The target is the bacterial imidazole glycerol phosphate synthase subunit HisH.

Target sequence: MIAIVDYGMGNLRSVANAFEGLGANAVLTRDKDAIERADAIVLPGVGAFGKCIENLRKLDLFDLIKDLLNRDKLYLGICLGMQILFDSSEEAPGVAGMGFIGGRVPRFAGGVKIPHMGWNTVDIVKPHPIFEGVENGSYFYFVHSFYCEPEEDGVTATRTTYGTEFASSVQKGNVFACQFHPEKSQKIGLKLLSNFIRLSTRASDSKNAPTA

Starting binder sequence: GKQELLKEAREALEIARKAYEEVESEAQKIRAQDWVNVLEKTIEDIEAVEDPSQFEEMKNLLNYLAEFILETMDDILSYPEVRKLQEMLKKRLQ

Computed backbone of the complex, before any changes:
Amino acid sequence: MIAIVDYGMGNLRSVANAFEGLGANAVLTRDKDAIERADAIVLPGVGAFGKCIENLRKLDLFDLIKDLLNRDKLYLGICLGMQILFDSSEEAPGVAGMGFIGGRVPRFAGGVKIPHMGWNTVDIVKPHPIFEGVENGSYFYFVHSFYCEPEEDGVTATRTTYGTEFASSVQKGNVFACQFHPEKSQKIGLKLLSNFIRLSTRASDSKNAPTA
Amino acid sequence: GKQELLKEAREALEIARKAYEEVESEAQKIRAQDWVNVLEKTIEDIEAVEDPSQFEEMKNLLNYLAEFILETMDDILSYPEVRKLQEMLKKRLQ
Repeated sequence: MIAIVDYGMGNLRSVANAFEGLGANAVLTRDKDAIERADAIVLPGVGAFGKCIENLRKLDLFDLIKDLLNRDKLYLGICLGMQILFDSSEEAPGVAGMGFIGGRVPRFAGGVKIPHMGWNTVDIVKPHPIFEGVENGSYFYFVHSFYCEPEEDGVTATRTTYGTEFASSVQKGNVFACQFHPEKSQKIGLKLLSNFIRLSTRASDSKNAPTA
Repeated sequence: GKQELLKEAREALEIARKAYEEVESEAQKIRAQDWVNVLEKTIEDIEAVEDPSQFEEMKNLLNYLAEFILETMDDILSYPEVRKLQEMLKKRLQ
């Protein structure tokens, strides 16, 4: 079972529909026990960094998710779900992120239209099973005004250029997160989600594997 | 269809432009400008669709971007045009 965290923000139905269309057992939930017991968690979201953190705290989910990240739970962050992994964001000064990945989330500088909105390429800089069948330079759909700047070495999985080069996805252990929206990126996005589902099935199979 | 989505997006854009003029702080103007930019790009994207079979995708795009705009409004709902935009976008998302 994949738990899609419902913290009251984001286009949760679009994400749930993508997983359902791929045949996954995915459930929209804010129940702490369900999230903790899940084989994998998905943290979607669009909108404001500060509101996301506020909602997670009001629902008593912030510390749970932070603990699951530190226990290397299989995790997919989408948009806000990537940004909150960092220490802080220029969108909400004084509001701390989860601090799972050292770094910050600045706003795009002048000289480009903000938000970054539309199709753009990703350059895969580290191989990972989530990119199986995803060619380097594939197009994904972006909509964001702030971008992630890791200060931690080795976590950048893909890079994208929009005025400046930035980390469009990160990975650390079983934690993967992307700024782009695979649920809106048509065939290529569904391939990435299918790969994530396969990883979640392997996690479940390992827990229930026959002792032969 | 397509023409109804364009009408709705254009009405939202007009309200967003008024919200931009109405809000007072630089931070508020930056947010309202983002709403204007999103709606302008959305209209361009909808106008570029030639195949009617993509109608559900156009609806989903507008819903997704309406949600993006709504989630950035919390601290500026004191302005009438911002509330008007919020009401319009909430009605779309039901």

All structures and outcomes described here come from computation, not from experiment.

The first step makes the edit N37Q in helix 2 of the starting binder, where N37 hydrogen-bonds to the backbone of target I114. Once N37Q is adopted, the binder is predicted to bind far more loosely. The variant cannot be placed reliably on the target, but glutamine's extra methylene may carry the amide past its backbone partner. The starting design remains the parent, the best design so far and the one that receives each edit.

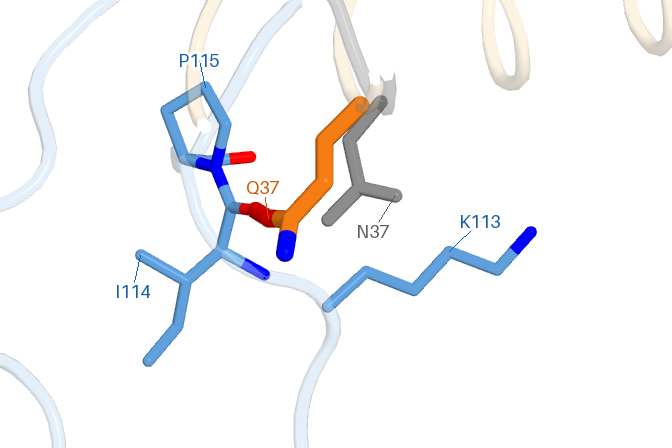
N37Q beside target K113, I114 and P115, with the old side chain gray, the new one orange and target residues blue. The close-ups each come from a single predicted structure, whose polar contacts are dashed; a bond that most other predictions lack is treated as absent in the text.

In helix 3, Y64H replaces a tyrosine that lies against target V46, V143, H181 and K184 and hydrogen-bonds to H181. Against the target, Y64H makes for a worse predicted binder. Its position in the complex is uncertain, though the smaller, more polar ring plausibly covers this patch less well.

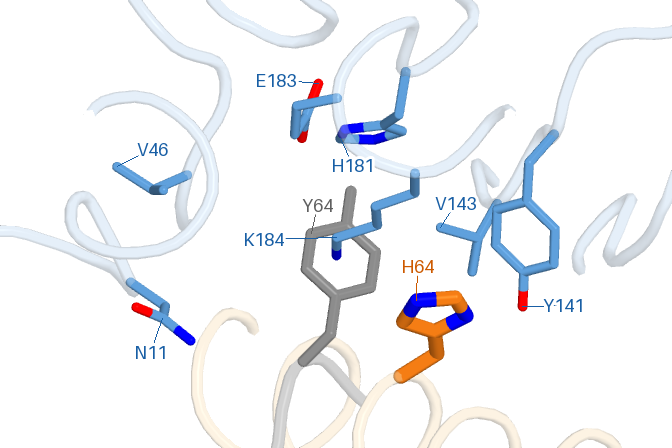
Y64H among target residues including V46, V143, H181 and K184.

N60R alters a helix 3 asparagine that only grazes target K184. Given N60R, binding is expected to be essentially unaltered. The arginine brushes target Q186, while binder Y64 loses contact with target V46, and binder E67 loses some of its contacts with target G10 and N11. The contacts do not explain why these losses cost so little.

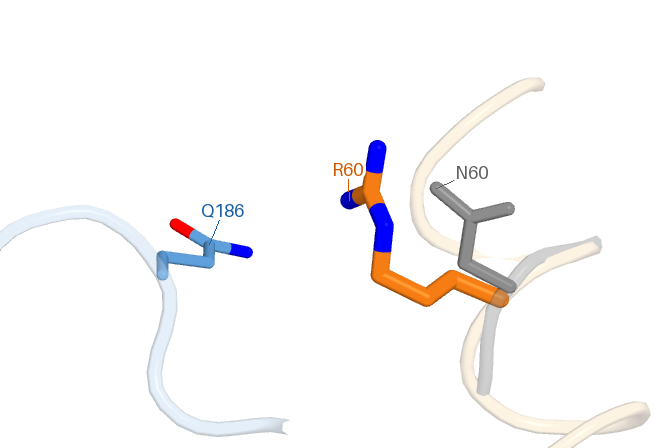
N60R near target Q186, with the old binder laid onto the new pose.

E67D shortens a helix 3 glutamate that touches target G10, N11 and V46 and hydrogen-bonds to the backbone of the first two. Relative to the parent, E67D hardly alters the computed association. Aspartate still meets target G10 and bonds to the N11 backbone, which suggests that the shorter acid has enough reach.

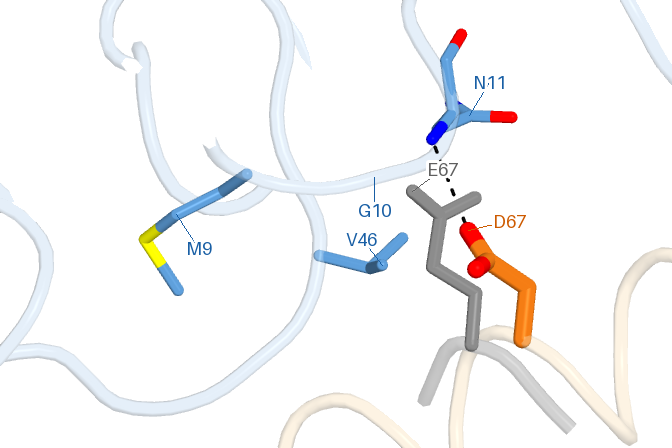
E67D beside target M9, G10, N11 and V46.

R31V removes a helix 2 arginine in marginal contact with target E91. Engineered into the parent, the edit roughly preserves predicted binding. Valine makes no lasting contact, and binder E67 slips off target V46. Despite their opposite charges, the arginine and target E91 probably gain little from each other.

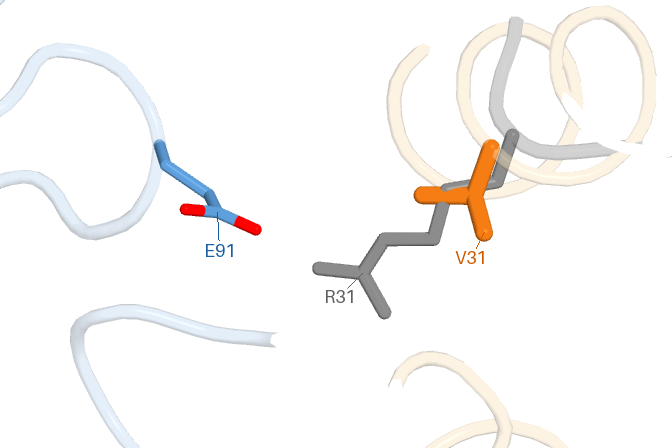
R31V near target E91.

N60L puts a hydrophobic side chain in place of the asparagine at the edge of target K184. For this entry, the prediction is no real change from the parent. Leucine does not settle against the target, and binder E67 again loses target V46. With asparagine, arginine and leucine faring alike, position 60 appears peripheral.

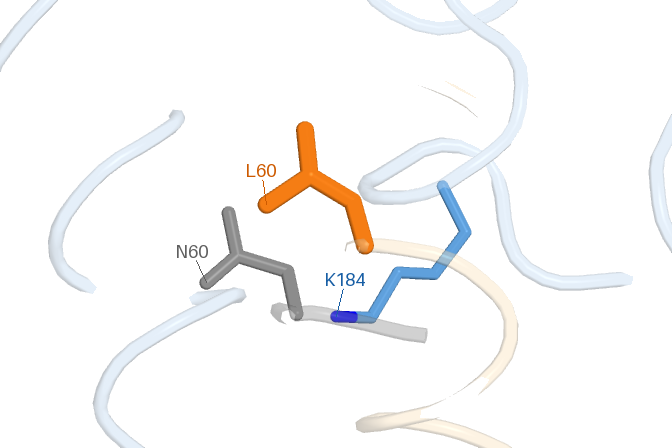
N60L near target K184.

V38A trims a helix 2 valine that rests against target P115 and M117. Once V38A is adopted, the binder is predicted to bind far more tightly. Alanine keeps only the P115 contact, and binder E67 gains a salt bridge to target K184. Meanwhile binder K41 eases away from target M117, and binder Y64 from target V46 and V143. The branched valine may crowd the interface, so that removing it lets the helices sit more favorably even at the cost of some contacts. The V38A variant becomes the parent.

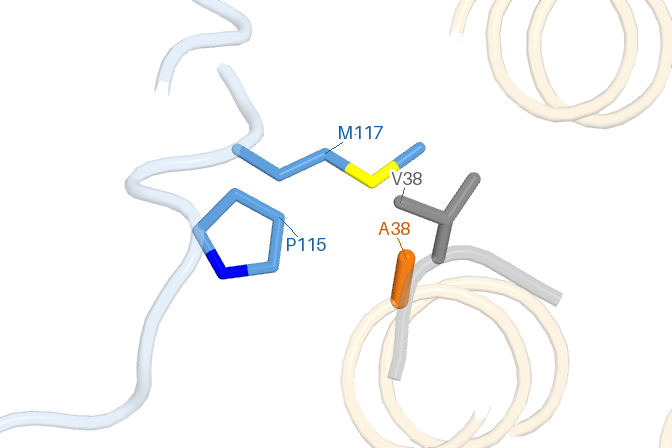
V38A beside target P115 and M117.

L65H puts a polar ring in helix 3, where leucine lies against target M117. The edit makes for a worse binder in the model. Histidine keeps that contact and hydrogen-bonds to target Y141, and binder A38 and K41 also close on target M117. The added contacts do not account for the decline; one possibility is that burying a polar ring beside methionine costs more than the hydrogen bond returns.

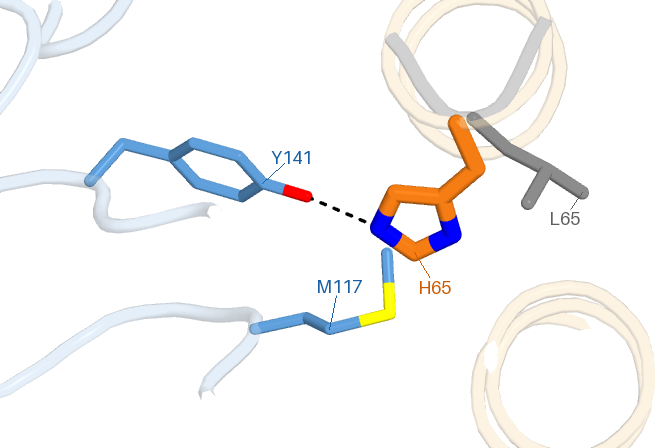
L65H with target M117 and Y141.

R83K exchanges one basic residue for another in helix 4, where the arginine has no persistent target partner. Given R83K, expected binding stays about the same. Lysine finds no partner either, as suits a position outside the interface.

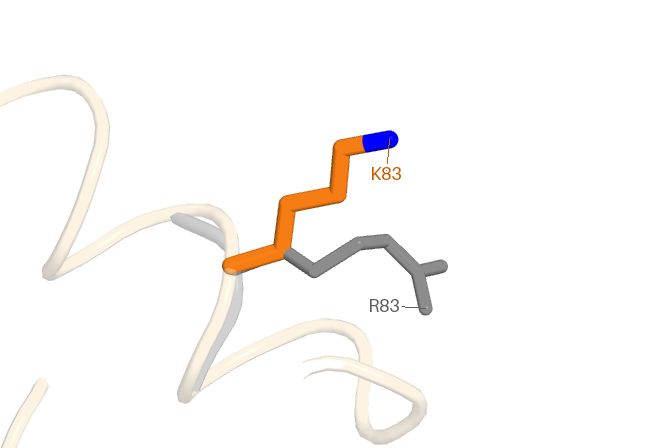
R83K, with no target residue close enough to be drawn.

N37F substitutes an aromatic ring for the amide that bonds to the backbone of target I114. Relative to the parent, N37F greatly weakens the predicted association. Phenylalanine leans on I114 but cannot hydrogen-bond to it, and a new salt bridge from binder E44 to target K113 does not make up the difference. Together with N37Q, this suggests that the site needs both a polar group and the reach of asparagine.

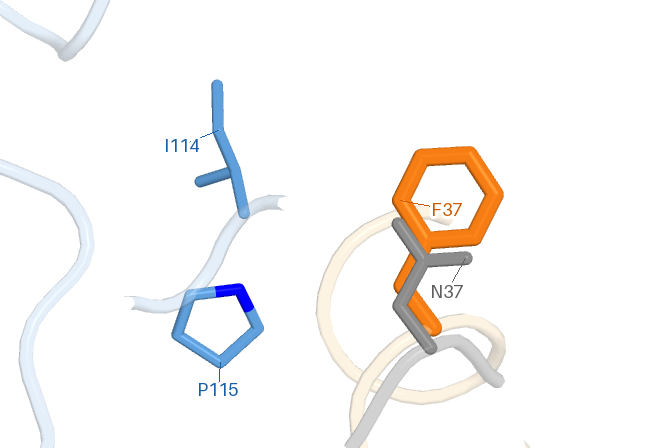
N37F beside target I114 and P115.

A48K adds a charge in helix 2 of the binder, at an alanine that does not engage the target. Engineered into the parent, it leaves modelled binding much as it was. The lysine also stays clear of the target, so its charge presumably has little to act on.

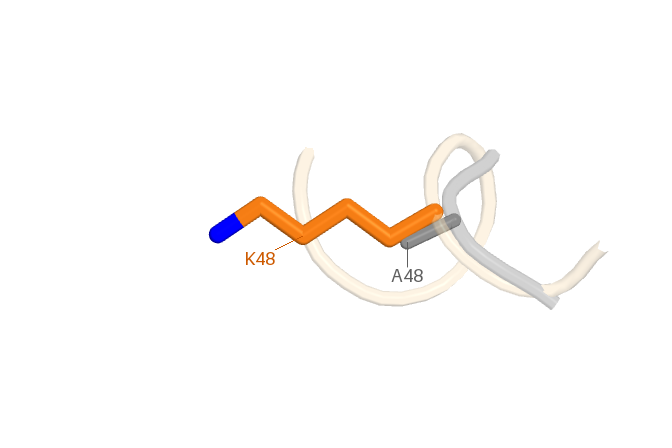
A48K, with no target residue close enough to be drawn.

D34Y replaces a helix 2 aspartate that forms a salt bridge with target R107, hydrogen-bonds to target S145 and touches target I114 and P115. The predicted result is a large regression from the parent. Tyrosine hydrogen-bonds to R107 and lies against I114 and S145, but the salt bridge and the bond to S145 are gone. A compact carboxylate can probably serve the arginine and the serine together in a way that a bulky neutral ring cannot.

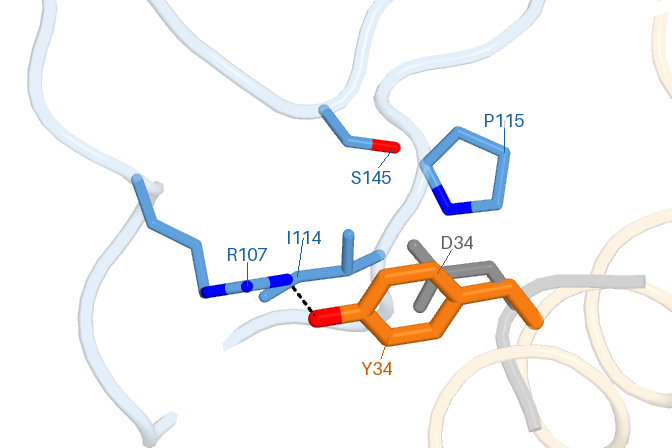
D34Y among target R107, I114, P115 and S145.

E71G removes a helix 3 side chain that, in the parent, touches target G10 and V46 and hydrogen-bonds to the G10 backbone. With E71G adopted, the binder is expected to bind more tightly. Glycine forms a hydrogen bond from main chain to main chain with target A48, while binder D74 loses its salt bridge to target K51. Although glycine usually destabilizes a helix, here it may let the two backbones approach more closely. The parent is now V38A/E71G.

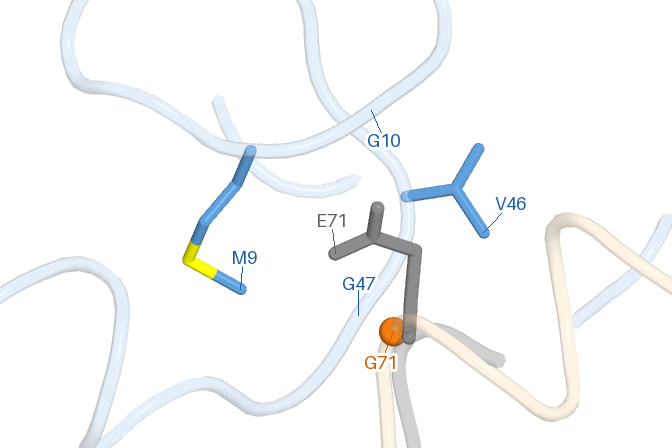
E71G beside target M9, G10, V46 and G47.

K41Y changes a helix 2 lysine that only skims target M117. Against the target, K41Y makes for a poorer predicted binder. The tyrosine settles against target K113, which loses its salt bridge with binder E40. The ring may be displacing a charge pair worth more than its own contact.

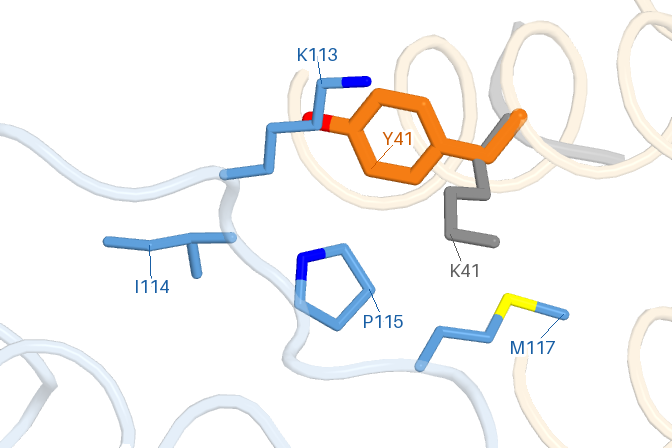
K41Y with target K113, I114, P115 and M117.

E57Y places an aromatic residue in helix 3, where glutamate has no stable contact with the target. Given E57Y, the model expects improved binding. Tyrosine hydrogen-bonds to target W119, and binder L61, one turn along the helix, comes back into contact with target Y141. The larger side chain probably spans a gap and steadies this end of the helix against the target's aromatic strand residues. The edit is carried forward, making the parent V38A/E57Y/E71G.

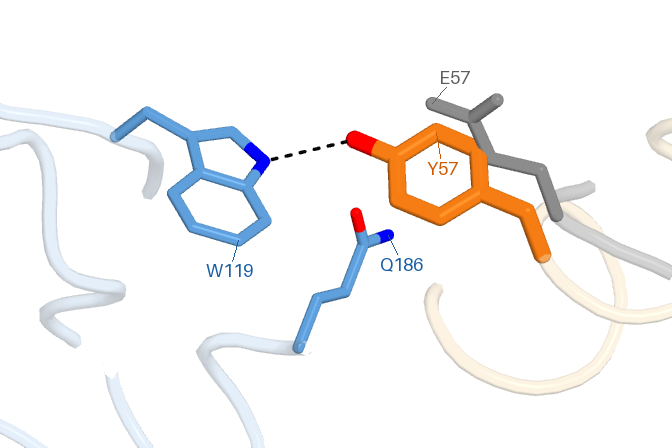
E57Y near target W119 and Q186.

Y64E substitutes an acid for the tyrosine, which now rests against target Y141 and K184. Relative to the parent, Y64E sharply weakens the computed association. Glutamate touches both residues and hydrogen-bonds to Y141, but binder L61 loses target Y141, and binder K41 loses the hydrogen bond it makes in this parent to the target M117 backbone. Since histidine also fares worse, the large tyrosine ring seems to help seat the surrounding interface.

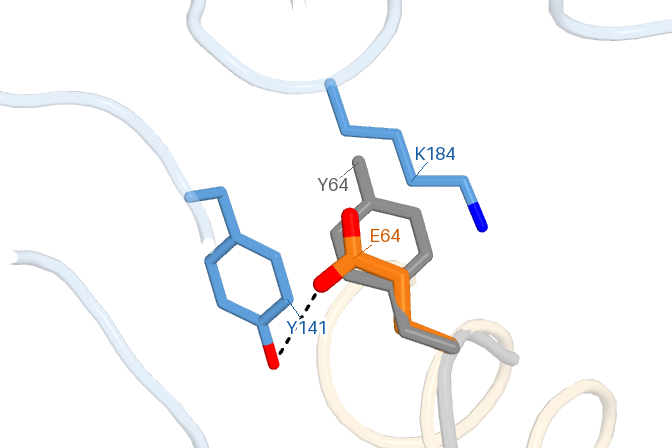
Y64E beside target Y141 and K184.

T42V swaps a hydroxyl for a methyl in helix 2, where threonine is in slight contact with target M117. Engineered into the parent, T42V keeps predicted binding about level. Valine meets the methionine more fully, but that contact apparently adds little, and the edit is not kept.

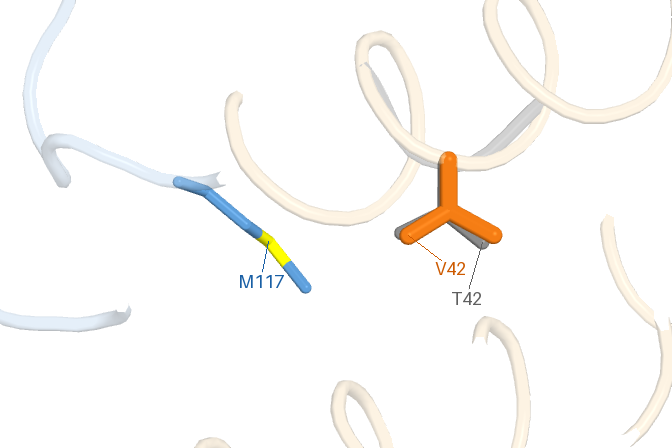
T42V beside target M117.

The best design overall is V38A/E57Y/E71G, which is predicted to bind far better than the start.

Final binder sequence: GKQELLKEAREALEIARKAYEEVESEAQKIRAQDWVNALEKTIEDIEAVEDPSQFEYMKNLLNYLAEFILGTMDDILSYPEVRKLQEMLKKRLQ

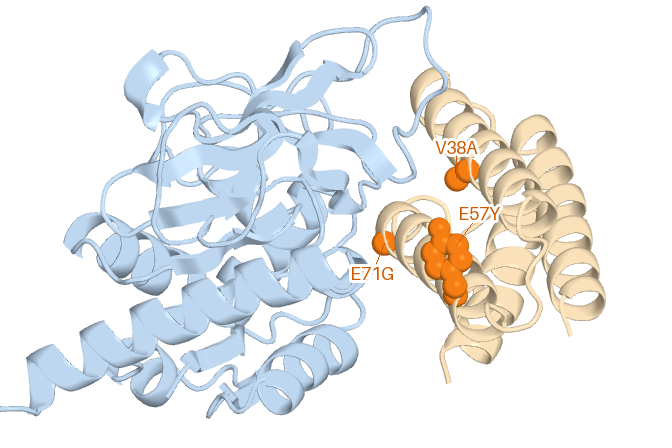
The whole final complex, with the target pale blue, the binder pale orange and the side chains that differ from the start as orange spheres.

The predictions favor a binder that meets HisH through helices 2 and 3. On helix 2, they favor short polar side chains: aspartate at 34 for target R107 and S145, and asparagine at 37 for the target I114 backbone. Position 38 does better with a small alanine against target P115, and position 41 with lysine, which bonds to the target M117 backbone.

On helix 3, they favor tyrosine at 57 to reach target W119, tyrosine at 64 against target Y141 and K184, leucine at 65 against target M117, and glycine at 71 beside the target A48 backbone. Binder E67 engages target N11 and K184, and aspartate does about as well there in the starting design. The final model also sets binder L61 against target Y141, binder F68 against target V46, P115 and V143, and binder T72 against target G47, and it again pairs binder D74 with target K51, though no edit tests these four positions.

The edits tried at binder positions 31, 42, 48, 60 and 83 make little predicted difference. The changes to avoid are a longer amide at 37, aromatic bulk at 34, 37 or 41, and smaller or more polar replacements for Y64 and L65. Several of these create new contacts and still lower predicted binding, so a contact gained must be weighed against what it displaces.